Scientist: The target is a YraN family protein from Gluconacetobacter sacchari, possibly one domain of it. Its sequence: MAWLRQNGWTILEHRARTRWGEIDLVARRDDLLAFCEIKSRPSYGEAAECLTPCQMRRLANAAVALCAAHPDWLCGQMRFDVLLVVADGSVHHIADAFRPEM
The binder is a 92-residue minibinder. Its starting sequence: DKRSDAVLDLFFFLQKLPNLPEGEIRKYFEKEKEKMEEAIKELNVKDAEELLKIYSYVKRKSKSPLLKEQIQYMIKKLEKQLEKAKKNPENQ

A model of the two together, with the target as the first chain:
Amino acid sequence: MAWLRQNGWTILEHRARTRWGEIDLVARRDDLLAFCEIKSRPSYGEAAECLTPCQMRRLANAAVALCAAHPDWLCGQMRFDVLLVVADGSVHHIADAFRPEM
Amino acid sequence: DKRSDAVLDLFFFLQKLPNLPEGEIRKYFEKEKEKMEEAIKELNVKDAEELLKIYSYVKRKSKSPLLKEQIQYMIKKLEKQLEKAKKNPENQ
Repeated sequence: MAWLRQNGWTILEHRARTRWGEIDLVARRDDLLAFCEIKSRPSYGEAAECLTPCQMRRLANAAVALCAAHPDWLCGQMRFDVLLVVADGSVHHIADAFRPEM
Repeated sequence: DKRSDAVLDLFFFLQKLPNLPEGEIRKYFEKEKEKMEEAIKELNVKDAEELLKIYSYVKRKSKSPLLKEQIQYMIKKLEKQLEKAKKNPENQ
């Protein structure tokens, strides 16, 4: 995603496949590793989206598999984000969209 | 899914432990240790292999002797489960 690169993120993998499914984007900035899901919506205000519990669990398990395959990606913080792409071309980065341990 | 939950519990336990205030690390480990040992029993071969890679990496990178000791304790439990799971073809 060009938007993340413009905002200082290094894209580690796009559409990463795991035994738990696919993660849309894995990115890193400084001491922060983010696993991102990309959602497309007609507008932001009508579809302020969060992940369902099922989607959260799938994403978290997939992240475990990726960290096992790429231990060198691990750093001080891990985060699960959503990138909301709206029909007008705008991108809304929902940082820290969920925390699986909570 | 109990197996999926167990994998997540063990992963996030490892993520949280080194990020706690230093005075709270020992208390948290002792509080959660038995729950994590029960979670380990749910793991199949692939689960245990993946978690061992992560636990080993985090132990190697840690600068805290306490954290290294606690992580090594969990590694030994994971290794025992890996060997147990390998003897049961249904857990492959």
How does it sit?

Colleague: Helices 1 and 3 of the binder do the work. On helix 1, F11 and F12 cover a greasy patch of the target that includes V64, C67, M78, F80 and P100, while L8 rests on R57, A60 and N61. D5 pairs with the target's R57. On helix 3, D47 and E50 form salt bridges with the target's R19, I54 lies against V64, C67 and A68, and Y57 reaches P71, D72 and L74. All of this, the poses and the verdicts alike, comes from computation; nothing has been measured.

Scientist: S4G with E32Y: good idea or bad idea for binding? S4 touches the target's W20 and hydrogen-bonds to N61; E32 has no steady contact.

Colleague: Neither, really. Predicted binding holds about steady, so the reference stays. G4 loses W20 but reaches N61 through its backbone, and Y32 lands on the target's M102. Those gains and losses may roughly cancel.

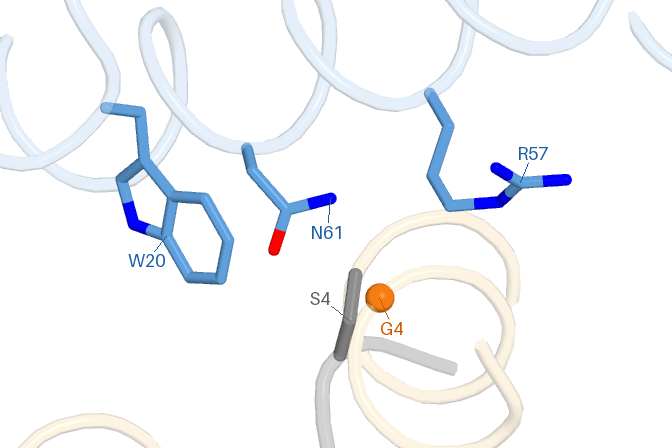
Close-up of S4G near the target's W20, R57 and N61, with the old side chain gray, the new one orange and the target blue. The close-ups each come from a single predicted structure, whose polar contacts are dashed; some don't hold up in repeat predictions, and the text doesn't count them.

Scientist: Where does the D5Y, K46Y, Y57L design stand relative to the reference? D5 salt-bridges target R57, K46 lies on R19, and Y57 covers P71, D72 and L74.

Colleague: Behind the reference, by prediction, so it is dropped. Y5 still touches R57, but without a charge to pair with it, and L57 loses D72. The whole pose shifts too. Losing the acid beside R57 is a plausible cost, though three changes came together and none can be blamed alone.

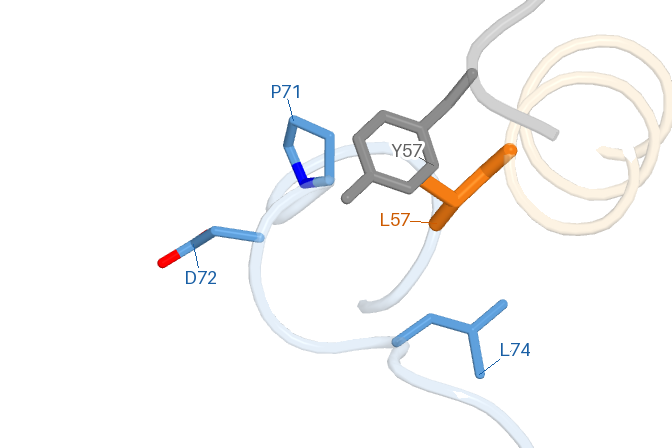
Close-up of Y57L near the target's P71, D72 and L74.

Scientist: True or false: L8R plus F11I would boost predicted affinity. L8 packs against target R57, A60 and N61; F11 against V64, C67 and M78.

Colleague: False; predicted affinity stays about level, and the reference is kept. R8 now sits near R57, positive beside positive, and I11 gives up C67. Those look like losses, yet S4 picks up a hydrogen bond to R57. The contacts don't really explain why the balance comes out even.

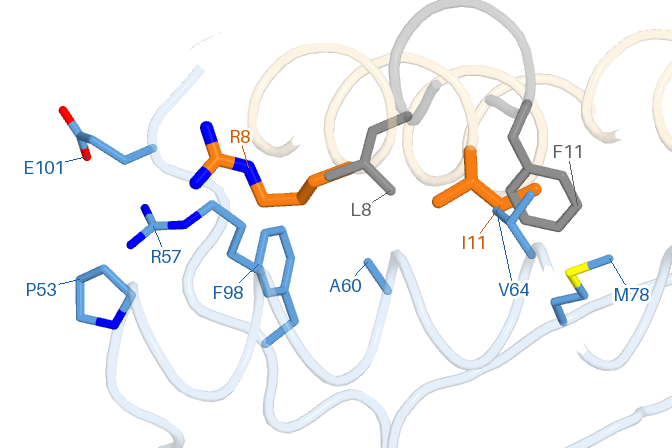
Close-up of L8R and F11I near the target's P53, R57, A60, V64, M78, F98 and E101.

Scientist: In the model, does K46I with K53R tighten or loosen the complex? K46 lies on target R19, and K53 only grazes A68.

Colleague: It tightens the modelled complex, and this design becomes the reference. I46 still covers R19, and R53 hydrogen-bonds to the backbone of A68. Removing a positive charge beside R19 probably helps, but the two changes aren't separated.

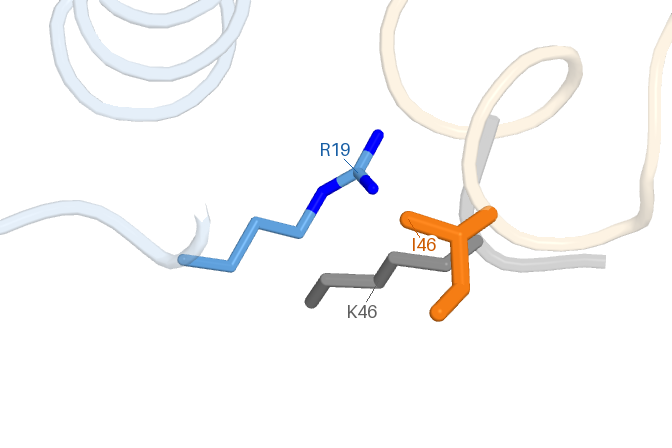
Close-up of K46I near the target's R19.

Scientist: On that new reference, L8V and E32Y: good idea or bad? L8 now touches target A60 and N61, and E32 still touches nothing steadily.

Colleague: Bad idea; predicted binding drops, and the reference stays. V8 keeps A60 but loses N61, as a smaller side chain might. Y32 finds no steady partner this time, and E50 lets go of A65.

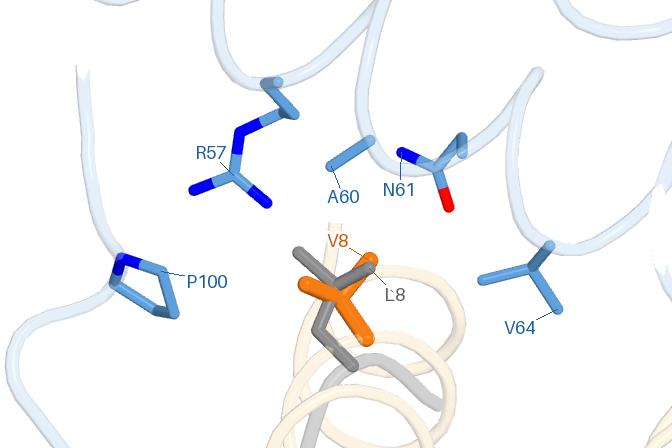
Close-up of L8V near the target's R57, A60, N61, V64 and P100.

Scientist: Where does I46D with D47E stand? I46 lies on target R19, and D47 salt-bridges that same arginine.

Colleague: Far behind the reference in the predictions, so it goes no further. D46 does make a salt bridge with R19, but E47 loses its own. In effect the acid moves one position along, and L8 also loses N61. An acid near R19 seems not to be enough; its position may matter.

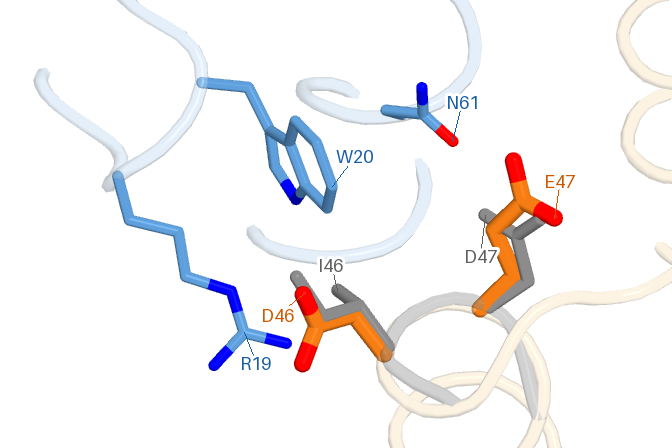
Close-up of I46D and D47E near the target's R19, W20 and N61, with the old binder laid onto the new pose.

Scientist: True or false: V7I, L8V and Y28R together would boost affinity. V7 packs on target V64, L8 on A60 and N61, and Y28 touches nothing steadily.

Colleague: True, predicted affinity goes up, and this is the new reference. I7 reaches W20 as well as V64, while V8 holds A60 and N61 and adds P100. R28 still has no steady contact. A larger residue at 7 beside a smaller one at 8 may simply fit better, though the three changes aren't tested singly.

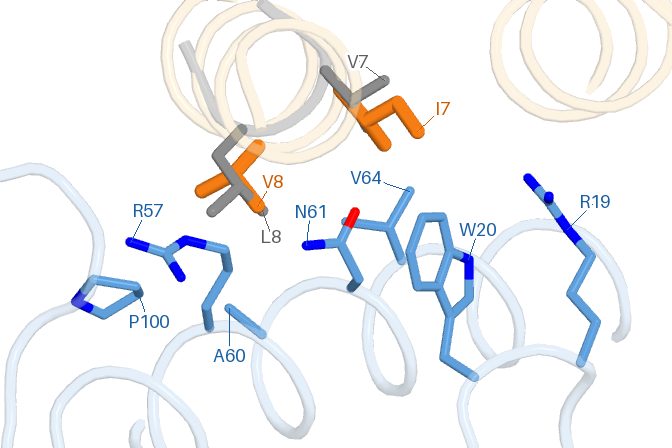
Close-up of L8V and V7I near the target's R19, W20, R57, A60, N61, V64 and P100.

Scientist: Does S4R, F12W, E50V tighten or loosen the complex? S4 touches target W20 and R57, with a backbone hydrogen bond to N61. F12 packs on M78, F80 and P100. E50 salt-bridges R19 and lies on A65 and A68.

Colleague: It loosens the modelled complex badly, and the reference stands. The pose shifts, W12 only grazes A60, and V50 has no charge to offer R19. The bulkier W may not fit where F12 sat, but the other two changes could share the blame.

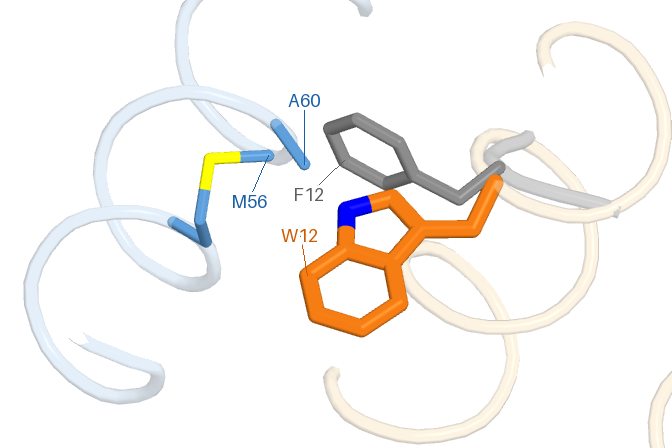
Close-up of F12W near the target's M56 and A60, with the old binder laid onto the new pose.

Scientist: S4F and F12H: good idea or bad idea? The old residues make the same contacts as in the last question.

Colleague: Bad idea; predicted binding drops a long way, so no change to the reference. F4 keeps only W20, and H12 has no steady contact at all. H is more polar than F, a likely mismatch for the greasy patch around M78 and F80.

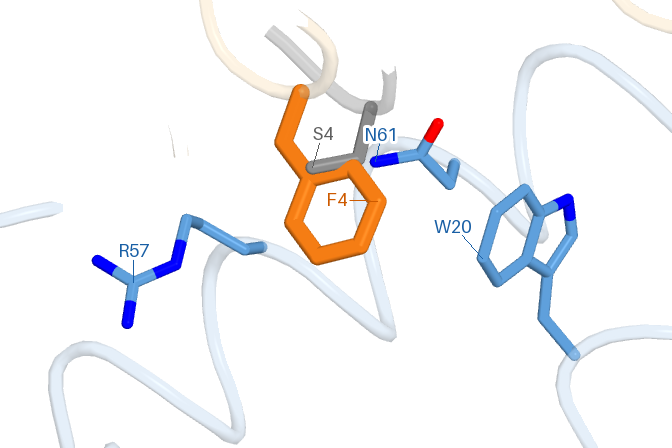
Close-up of S4F near the target's W20, R57 and N61.

Scientist: Where does D5S with Y57H stand? D5 salt-bridges target R57; Y57 packs on P71 and D72.

Colleague: About level with the reference, as predicted, so nothing is carried forward. S5 touches nothing steadily. H57 stays on P71 and hydrogen-bonds to its backbone, which may make up for some of what is lost.

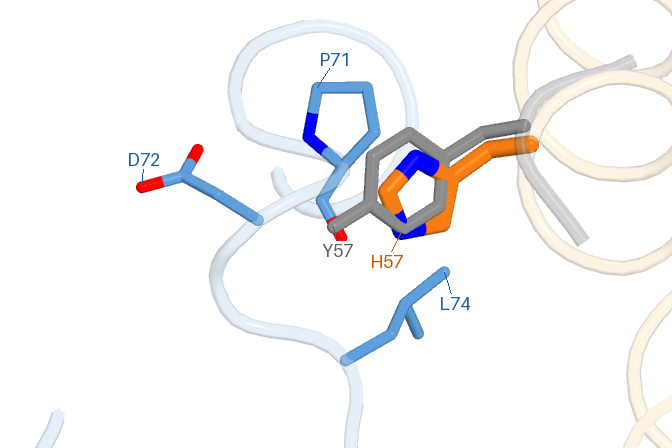
Close-up of Y57H near the target's P71, D72 and L74.

Scientist: True or false: K16R and E32Y would boost affinity. K16 packs on target E101 and salt-bridges it; E32 is still idle.

Colleague: True, predicted affinity goes up, and this design is the new reference. R16 trades E101 for hydrogen bonds to the backbone of P100 and M102. Y32 packs on M102, joined there by D9, F13 and M36. The fuller grip on this end of the target is the likely reason, with credit shared between the changes.

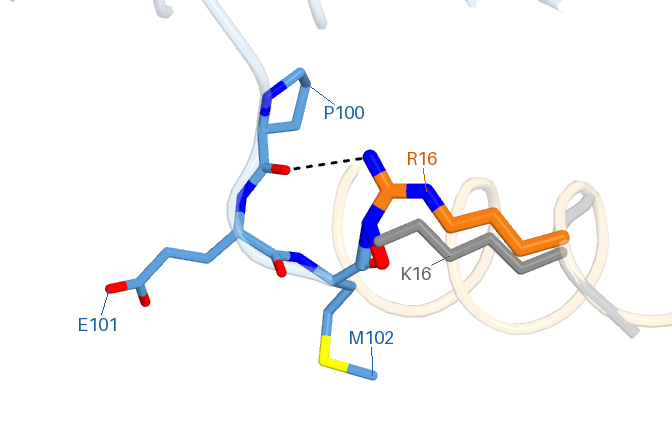
Close-up of K16R near the target's P100, E101 and M102.

Scientist: Does F12Y with K35A tighten or loosen things? F12 now covers target M78, F80, P100 and M102; K35 only brushes M102.

Colleague: It loosens the modelled complex, and the reference stays. Y12 keeps all four neighbours, but R16 loses M102 and its hydrogen bond to P100. The added hydroxyl may sit poorly among greasy side chains, though K35A isn't ruled out.

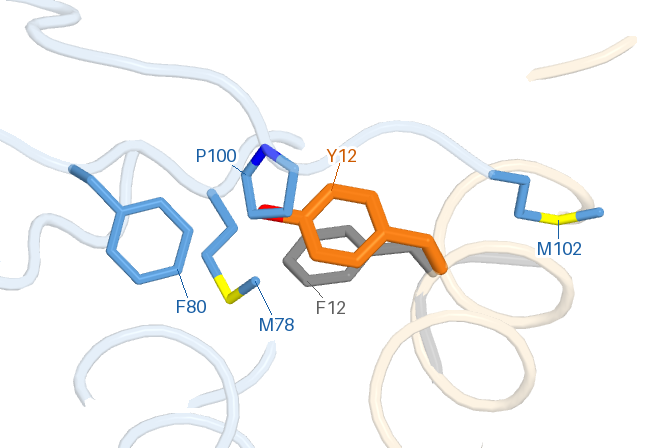
Close-up of F12Y near the target's M78, F80, P100 and M102.

Scientist: D47T and Y57K: good or bad for binding? D47 salt-bridges target R19, and Y57 packs on P71 and D72.

Colleague: Bad; predicted binding falls sharply, and the reference holds. T47 barely meets R19, and I46 comes off it too. K57 touches P71 and L74 instead. Losing the negative charge facing R19 is the likeliest harm, but K57 came with it.

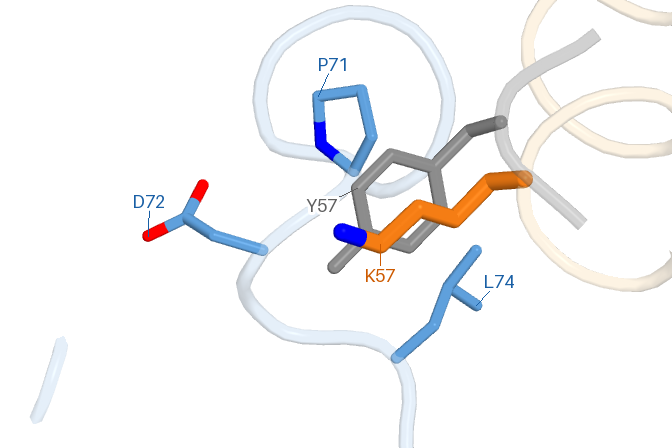
Close-up of Y57K near the target's P71, D72 and L74.

Scientist: Where does I7F with I46M stand? I7 packs on target W20 and V64; I46 on R19.

Colleague: Roughly level with the reference in the predictions, so it isn't adopted. F7 keeps both partners and adds N61, and M46 stays on R19. Against that, V8 loses P100 and R53 loses its hydrogen bond to A68. Greasy side chains have replaced greasy ones, which may be why little changes.

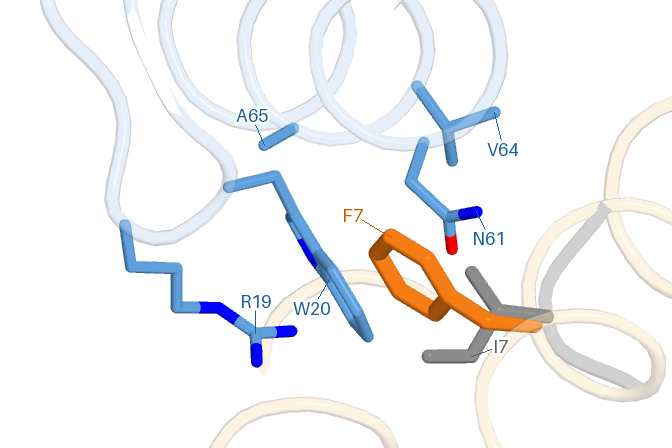
Close-up of I7F near the target's R19, W20, N61, V64 and A65.

Scientist: True or false: D5E, I46F and R53Q would boost affinity. D5 now only grazes target R57, I46 packs on R19, and R53 hydrogen-bonds to the backbone of A68.

Colleague: False; predicted affinity goes down, and by a lot. The reference is unchanged. E5 does no more than D5 did, F46 hardly meets R19, and Q53 loses the hydrogen bond. Those losses seem small for so large a drop, so the contacts leave it partly unexplained.

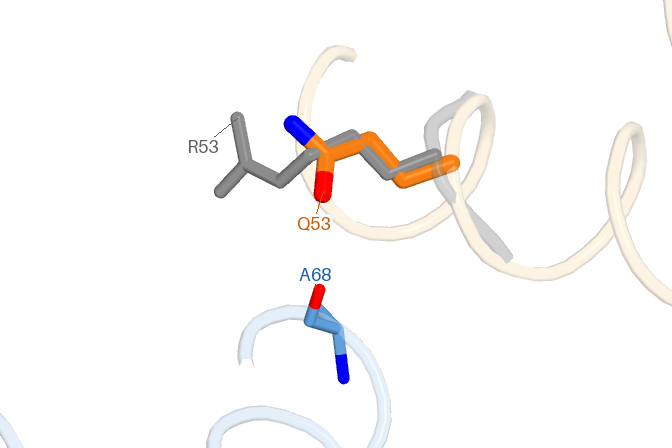
Close-up of R53Q near the target's A68.

Scientist: Does R16E with Y57I tighten or loosen the complex? R16 hydrogen-bonds to the backbone of target P100 and M102; Y57 packs on P71 and D72.

Colleague: It loosens the modelled complex, so the reference stays. E16 loses both hydrogen bonds, and D9 and F12 come away from M102. I57 swaps D72 for L74. The loss of R16's hydrogen bonds probably matters, though I57 may add to it.

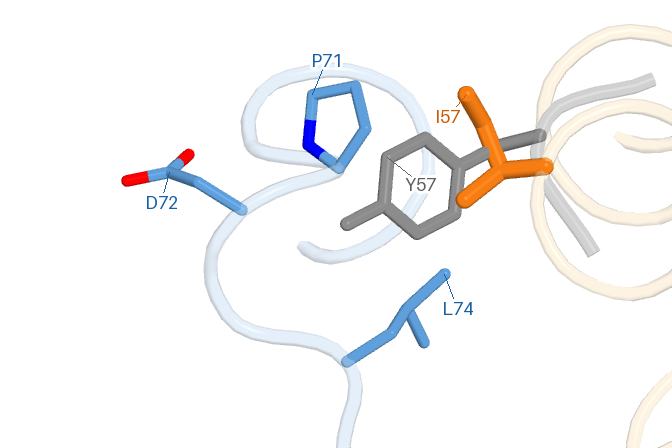
Close-up of Y57I near the target's P71, D72 and L74.

Scientist: I7V, V8L and Q15R: good idea or bad? I7 packs on target W20 and V64, V8 on A60, N61 and P100, and Q15 hydrogen-bonds to the backbone of G76.

Colleague: Bad idea; predicted binding drops, and the reference is kept. V7 loses W20, L8 loses P100, and R15 hydrogen-bonds to the backbone of C75 instead. The smaller V7 probably can't cover as much, but Q15R is mixed in.

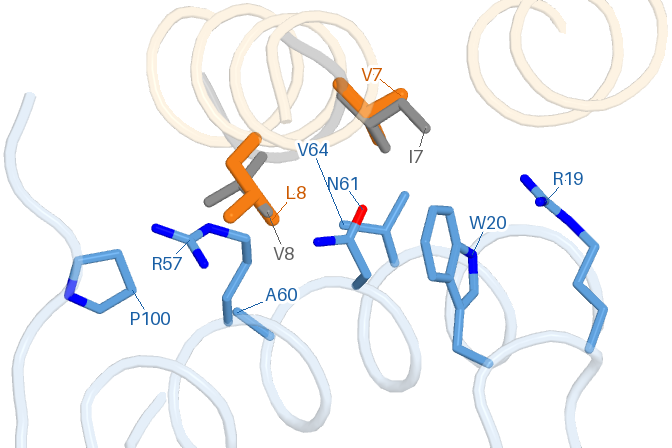
Close-up of V8L and I7V near the target's R19, W20, R57, A60, N61, V64 and P100.

Scientist: And where does Q15N with E50L stand? Q15 has that same hydrogen bond to G76; E50 salt-bridges target R19 and packs on A65 and A68.

Colleague: Far behind the reference, by prediction, so it is set aside. N15 turns to M78, and L50 keeps only A68. L50 has no charge to pair with R19, a likely cost, though Q15N can't be cleared.

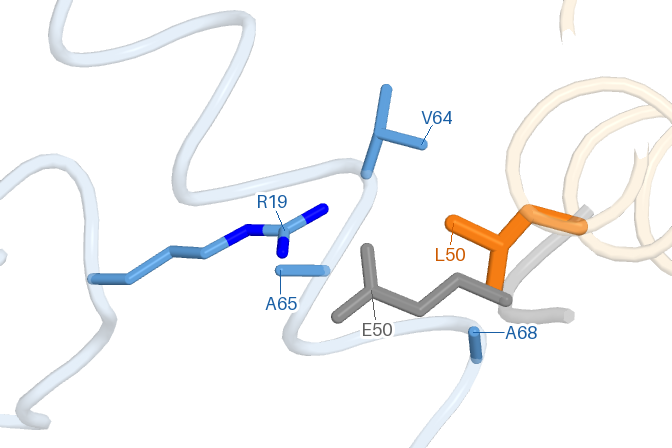
Close-up of E50L near the target's R19, V64, A65 and A68.

Scientist: So which design ends up best?

Colleague: The one with K46I, K53R, V7I, L8V, Y28R, K16R and E32Y. It is predicted to bind far better than the start, with a confident modelled interface. Its sequence: DKRSDAIVDLFFFLQRLPNLPEGEIRKRFEKYKEKMEEAIKELNVIDAEELLRIYSYVKRKSKSPLLKEQIQYMIKKLEKQLEKAKKNPENQ

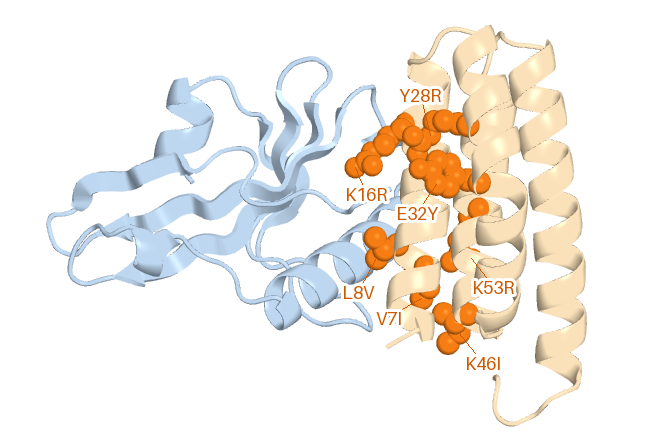
The whole final complex, with the target pale blue, the binder pale orange and the side chains that differ from the start shown as orange spheres.

Scientist: What does this target want from a binder, then?

Colleague: The predictions favor acids at 47 and 50, facing the target's R19. Every design that replaces either one falls far behind, even when D47 becomes E, though always alongside other changes. At 46, beside them, a greasy I or M does well; D and F appear only in designs that drop sharply.

At 12, keep F against M78, F80 and P100. W, H and Y all come out behind, each with a companion change. At 7 and 8, the pair I and V is favored over V and L, and F at 7 looks tolerable. Position 4 prefers something small: S or G holds up, while R and F sit in poor designs.

At 16, R suits the backbone at P100 and M102, and E looks unwise. Y at 32 helps only alongside R16; without it, the results are level or worse. At 57, Y or H seems to suit P71, whereas L, I and K all appear in weaker designs. D5 looks less critical, since S there, paired with H57, stays level.

In short, the predictions favor negative charge toward R19, a snug greasy face along helix 1, and R16 with Y32 at the target's tail. Avoid polar or oversized residues at 12, and avoid giving up the acids at 47 and 50.